# Tuning a minibinder against glutathione peroxidase

The target was glutathione peroxidase: MKSLALAFALCLGAAPALAESAYDFSFEKLEGGELPLAAYKGKVLVVVNTASFCGFTDQYKGMVKLWDAYKDKGVIVIGVPSDDFDQEPGSNAEIKEFCELTYGVDFPMAGKTHVIGKDAHPFYKWAATSFGEDQVPSWNFHKYLIGQDGQIVDSYSAFTGPTGLSGAIDKLLAAPKS

The starting minibinder was: QSQEELDKLLKKKYVEMLVEMFKKFMEYMDENPSPDSKEQFKAFQKLEQAEFKGFKKFLAARKQ

Backbone model:
Amino acid sequence: MKSLALAFALCLGAAPALAESAYDFSFEKLEGGELPLAAYKGKVLVVVNTASFCGFTDQYKGMVKLWDAYKDKGVIVIGVPSDDFDQEPGSNAEIKEFCELTYGVDFPMAGKTHVIGKDAHPFYKWAATSFGEDQVPSWNFHKYLIGQDGQIVDSYSAFTGPTGLSGAIDKLLAAPKS
Amino acid sequence: QSQEELDKLLKKKYVEMLVEMFKKFMEYMDENPSPDSKEQFKAFQKLEQAEFKGFKKFLAARKQ
């Protein structure tokens, strides 16, 4: 009797940490105001840190293509501009103008945000602790793929273009919601 | 044509140049795999940051 009670208590005491989800976080919008991820609850998220003056900046084209292909299928592409790699000095207004005029960006964009280090936005601190400190952005155009339960499924470096995520996204969209 | 409009064109052309240079660098890396590839990429990133620092100074001088 006492051994069964101990085993039962250990199972209850090992209840999963009620991990925050991506939907618990909010960014500032690029144009001002809130960008709460709770508005996207139940959707797949593709969160990409960006910069305007980078060799990888043409990945905005791939992000637009991904957005156009999936926006009506329960997938949200979110761009997060950051100067953490010294290639995004502009104001939010300048970033908005560049993205829209040069690449035709029409997916949600955050305002300029810290994505690494002590000053990293709470979303990125959560991603580091929940998915792995070795999976944090190492450069511009790092991607987090978040499933419909709000948990990070995978991350991708700048070497994976945005449309390279299509296979993983299709798997998430095809899977039964648990 | 305003100076602001010219600066926007310069920024666009600069980004086009960065993207093209980077594509050529990546083609070189794919054709010449090496144990040094990670270090070569880091060196290219540092060069890119340094070049952009110069471009920022160039744009700032135009506002004077």

All structures and binding outcomes here were computed predictions, and none was measured in an experiment.

## Along the binder's two helices

For predicted binding to the target, the combination of Phe41 to Trp, Gln45 to Ala and Glu48 to Lys was harmful. In the binder's second helix, Phe41 had rested against the target's Phe56 and Phe159, Gln45 had leaned on its Trp139, and Glu48 had hydrogen-bonded to its Gln87 and Gly55 backbone. Lysine cannot accept hydrogen bonds as glutamate does, but the design could not be placed reliably and no mutation could be singled out. The starting sequence remained the template, the best design so far, on which the next was built.

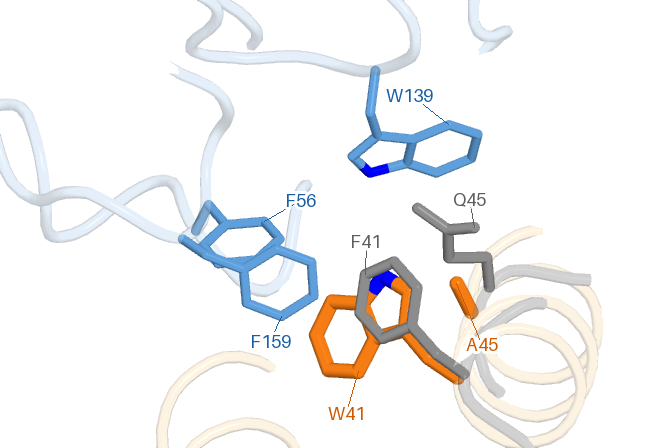
Phe41 to Trp and Gln45 to Ala are overlaid on the earlier pose, with old side chains gray, new ones orange, and the target's Phe56, Trp139 and Phe159 blue. Throughout, dashed lines are the polar contacts of just the one model drawn; the description keeps to bonds found in a majority of the models.

With Val19 to Arg included, the binder was expected to underperform the template. This first-helix valine had touched the target's Asp58. Arginine might seem a natural partner for an aspartate, yet no dependable binding position emerged, perhaps because the side chain was too long.

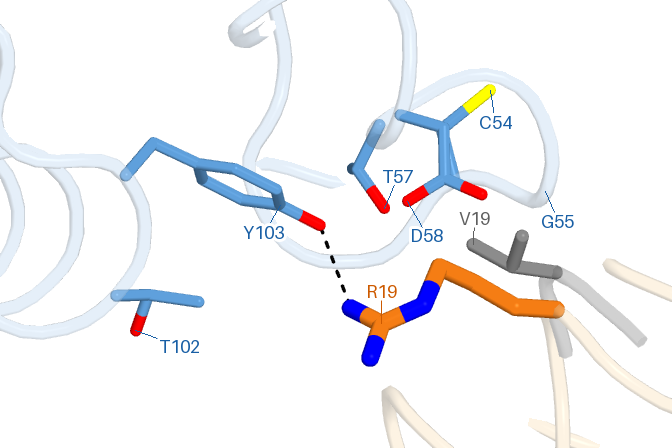
Val19 to Arg is shown near the target's Thr57, Asp58 and Tyr103.

Next came Leu18 to Phe, which diminished modelled binding. Leu18 had nestled against the target's Phe53 and Cys54, where a rigid ring may have fitted less easily, though the new arrangement was uncertain.

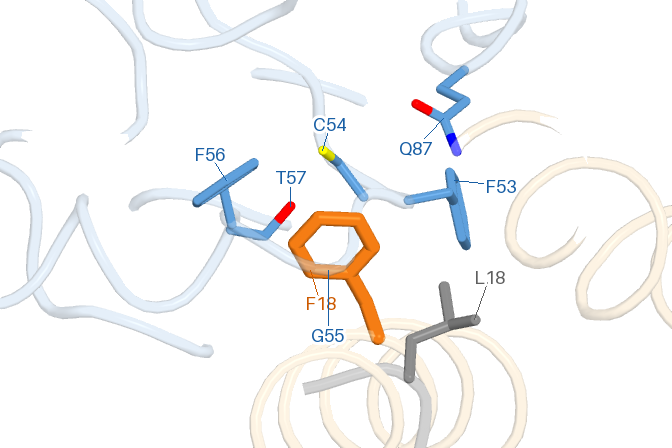
Leu18 to Phe is overlaid on the earlier pose beside the target's Phe53 and Cys54.

After Val15 to Leu, Gln45 to Phe and Gln49 to Tyr, the predicted interface was plausibly as stable as before. Val15 had contacted the target's Phe53, Thr57 and Phe98, while both glutamines had met its Trp139. The binder now sat differently, and none of the new side chains held a consistent contact, so the contacts did not explain the tie. The template was unchanged.

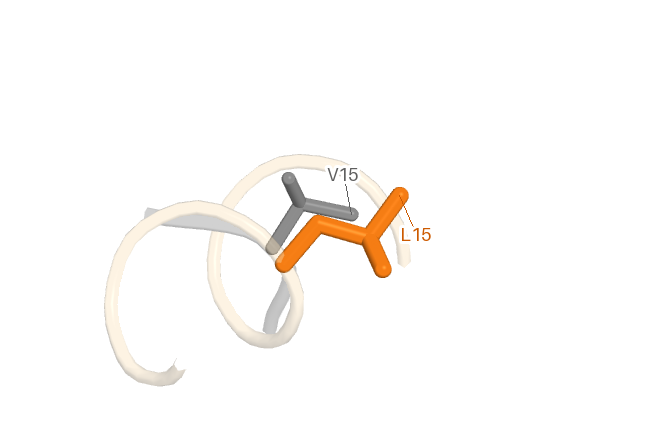
Val15 to Leu is shown with the old binder laid onto the new pose.

The Phe22 to Leu form was predicted to grip the target far less tightly. Phe22, in the first helix, had lain against the target's Gly55 and Phe56. Leucine is also hydrophobic, but its branched shape may have suited this loop poorly, and no convincing complex resulted.

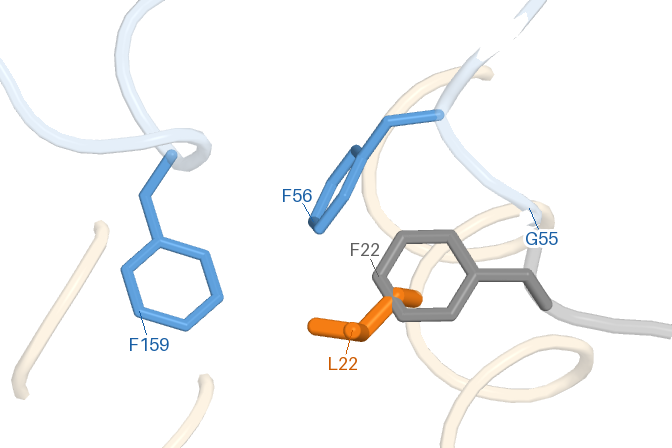
Phe22 to Leu appears with the target's Gly55, Phe56 and Phe159.

## Around the target's Gln87 and Pro89

Introducing Phe41 to Ile, Phe52 to Met and Lys56 to His weakened computed binding. The binder's Phe52 had covered the target's Phe53, Gln87 and Pro89, and Lys56 had reached the same proline. Losing aromatic surface at both 41 and 52 may have loosened the second helix, but the design's placement was too uncertain to tell.

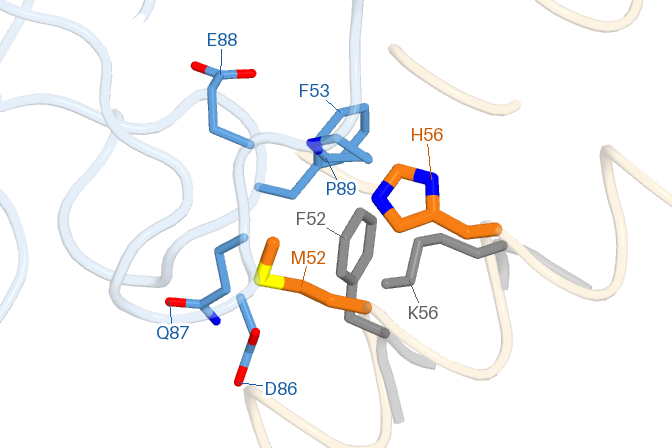
Phe52 to Met and Lys56 to His are overlaid on the earlier pose near the target's Phe53, Gln87 and Pro89.

For modelled binding, Gln49 to Arg, Phe52 to Ile and Lys56 to Arg were together harmful. Gln49 had hydrogen-bonded to the backbone of the target's Phe85. A longer arginine could have disturbed that bond, or isoleucine the packing at 52; without a trustworthy structure, the cause stayed open.

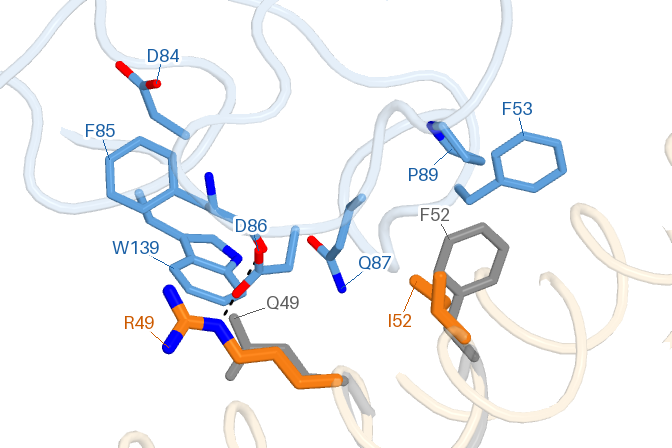
Gln49 to Arg and Phe52 to Ile are drawn with the target's Phe53, Phe85, Gln87 and Trp139.

With Val19 to Thr, Met26 to Leu and Phe52 to Leu, the binder was predicted to outbind the template. Threonine, about the size of valine but polar, stayed against the target's Asp58, and Leu52 retained the partners of the old ring. Leu26 lost methionine's contact with the target's Phe159, while the binder's Gln49 moved its packing from the target's Trp139 to Asp86 and Gln87. No single mutation could take the credit, and all three entered the new template.

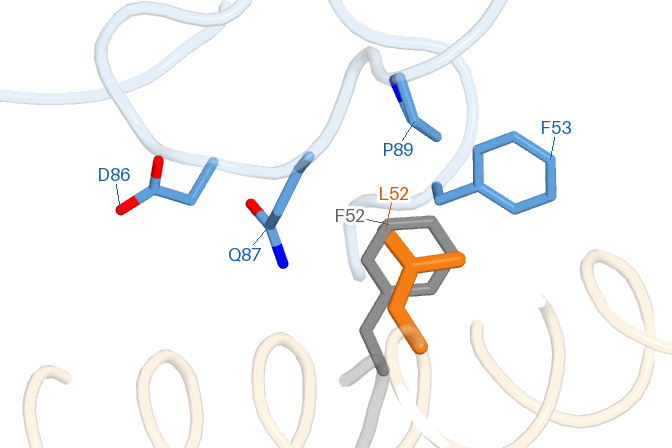
Phe52 to Leu is shown among the target's Phe53, Asp86, Gln87 and Pro89.

## Around the target's Gly55 and Phe56

Phe22 to Leu was then examined in this new background, and it diminished predicted binding. The ring had still been resting on the target's Gly55 and Phe56, and leucine again left the binder without a well-defined position.

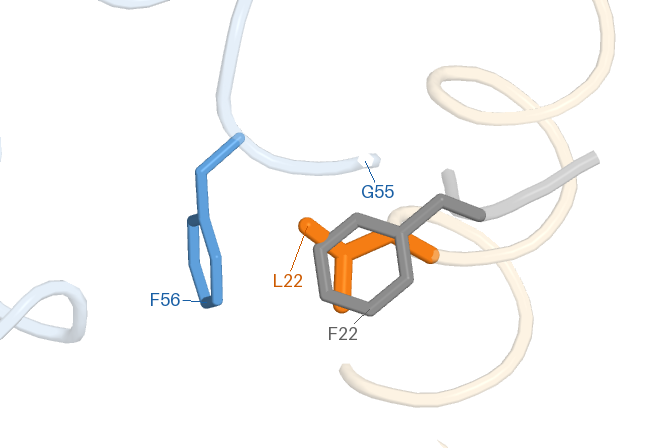
Phe22 to Leu is drawn beside the target's Gly55 and Phe56.

After Glu48 to Ile, the modelled interface was plausibly much less stable. Glu48 had hydrogen-bonded to the target's Gly55 backbone and Gln87. A hydrocarbon side chain can make neither bond, which probably explains why no reliable complex was found.

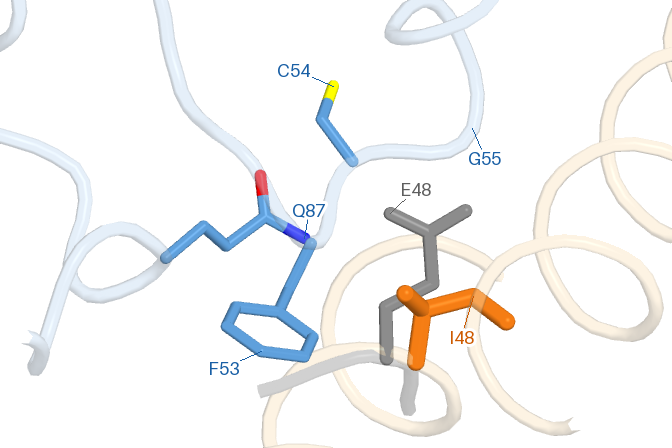
Glu48 to Ile is overlaid on the earlier pose near the target's Gly55 and Gln87.

The form carrying Lys8 to Arg, Phe41 to Tyr and Lys42 to His was computed to grip far less tightly. Lys8 had formed a salt bridge with the target's Glu97, Phe41 had sat against its Trp139 and Phe159, and Lys42 had grazed that tryptophan. Tyrosine's hydroxyl may have been unwelcome among those rings, but its effect was not isolated and the new contacts were unclear.

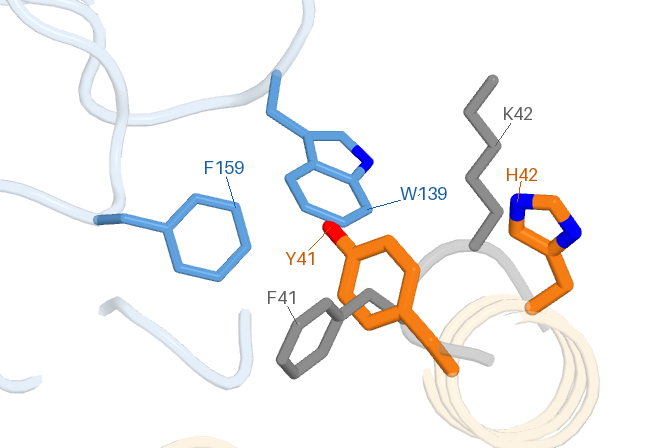
Phe41 to Tyr and Lys42 to His are overlaid on the earlier pose by the target's Trp139 and Phe159.

When Phe22 to Gly was introduced, predicted binding improved greatly. Glycine only brushed the target's Gly55 and Phe56, but other binder residues gained packing: Phe25 on the target's Phe159, Leu26 on its Phe56, and Lys11 on its Phe53. Some contacts disappeared, including the hydrogen bond from Glu48 to the target's Gln87.

Removing the side chain may have let the helix settle more snugly, whereas leucine had sacrificed the flat ring without freeing enough room. This design became the template.

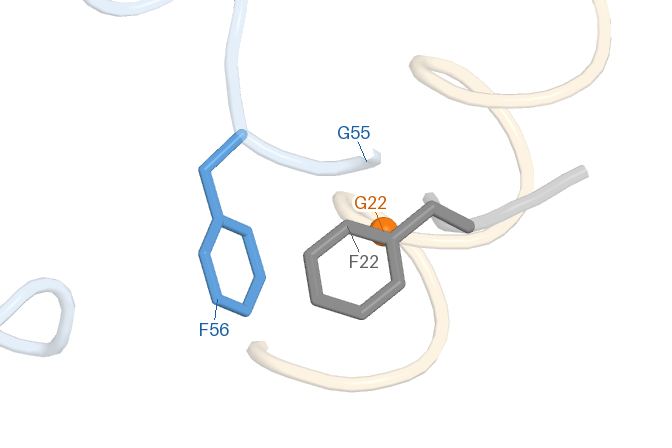
Phe22 to Gly is shown opposite the target's Gly55 and Phe56.

For computed binding, the set of Lys12 to Leu, Asp30 to Gly and Glu48 to Asp was very harmful. The contacts did not explain this: Leu12 gained packing on the target's Phe98 and Thr102, and Asp48 kept the bond to its Gly55 while also reaching Cys54, Gln87 and Trp139. Binder position 30 had no lasting contact before or after, although glycine there might have made the fold more flexible.

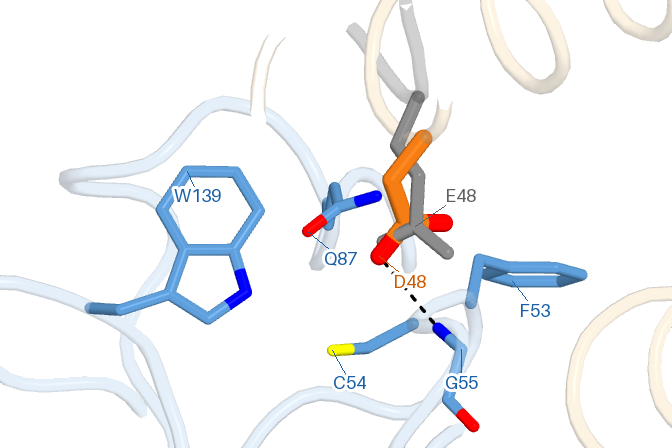
Glu48 to Asp appears with the target's Cys54, Gly55, Gln87 and Trp139.

## At the target's Asp58 and Pro89

With Lys23 to Asn, the binder was expected to track the template closely. Lys23 had originally formed a salt bridge with the target's Asp58, but by now only skimmed it. Asparagine made a hydrogen bond to that aspartate, apparently an even trade, and the mutation was not kept.

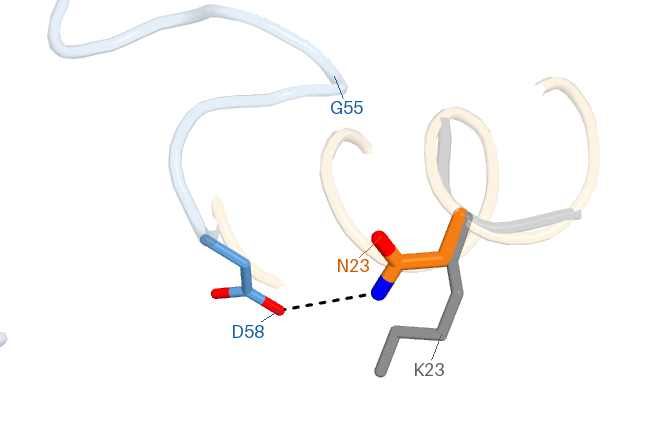
Lys23 to Asn is drawn near the target's Gly55 and Asp58.

Lys56 to Leu was examined next, and it enhanced predicted binding. Both side chains lay against the target's Pro89, but leucine probably offered the nonpolar proline ring a better partner than a flexible, charged lysine. The mutation was kept.

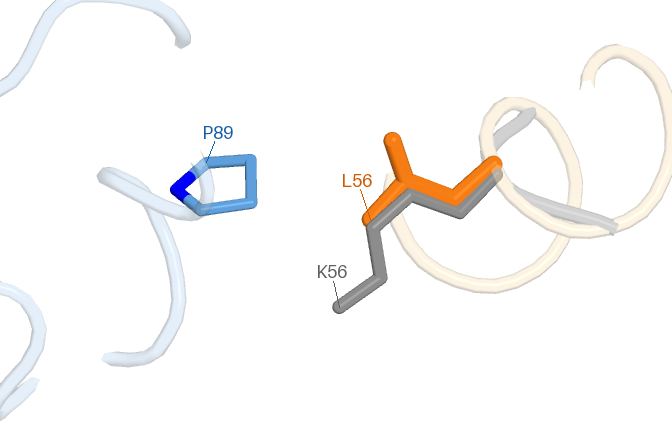
Lys56 to Leu is shown beside the target's Pro89.

## The whole interface

The best design overall carried Val19 to Thr, Phe22 to Gly, Met26 to Leu, Phe52 to Leu and Lys56 to Leu. Its interface was modelled with confidence, and it was predicted to bind far better than the start.

Its sequence was: QSQEELDKLLKKKYVEMLTEMGKKFLEYMDENPSPDSKEQFKAFQKLEQAELKGFLKFLAARKQ

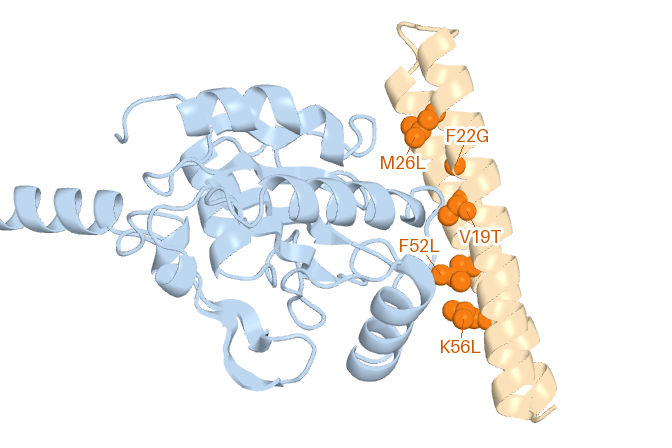
The final complex is shown with the target pale blue, the binder pale orange, and side chains that differ from the start as orange spheres.

The predictions favored a hydrophobic face laid across the target's aromatic loop residues. The binder's Tyr14, Val15, Leu18 and Leu52 gathered around the target's Phe53, while its Phe25, Leu26, Phe41 and Phe44 covered the target's Phe56, all but Phe44 also reaching Phe159. Glycine was preferred at binder position 22, leucine at 56, and a compact side chain at 19.

Polar anchors completed the modelled interface: the binder's Glu48, Gln45 and Gln49 bonded to the target's backbone at Gly55, Ser138 and Phe85 respectively, and Lys8 paired with the target's Glu97. The clearest binder substitutions to avoid were phenylalanine at 18, arginine at 19, leucine at 22 and isoleucine at 48. Every design that replaced Phe41 also fared worse in the predictions, though always alongside other mutations.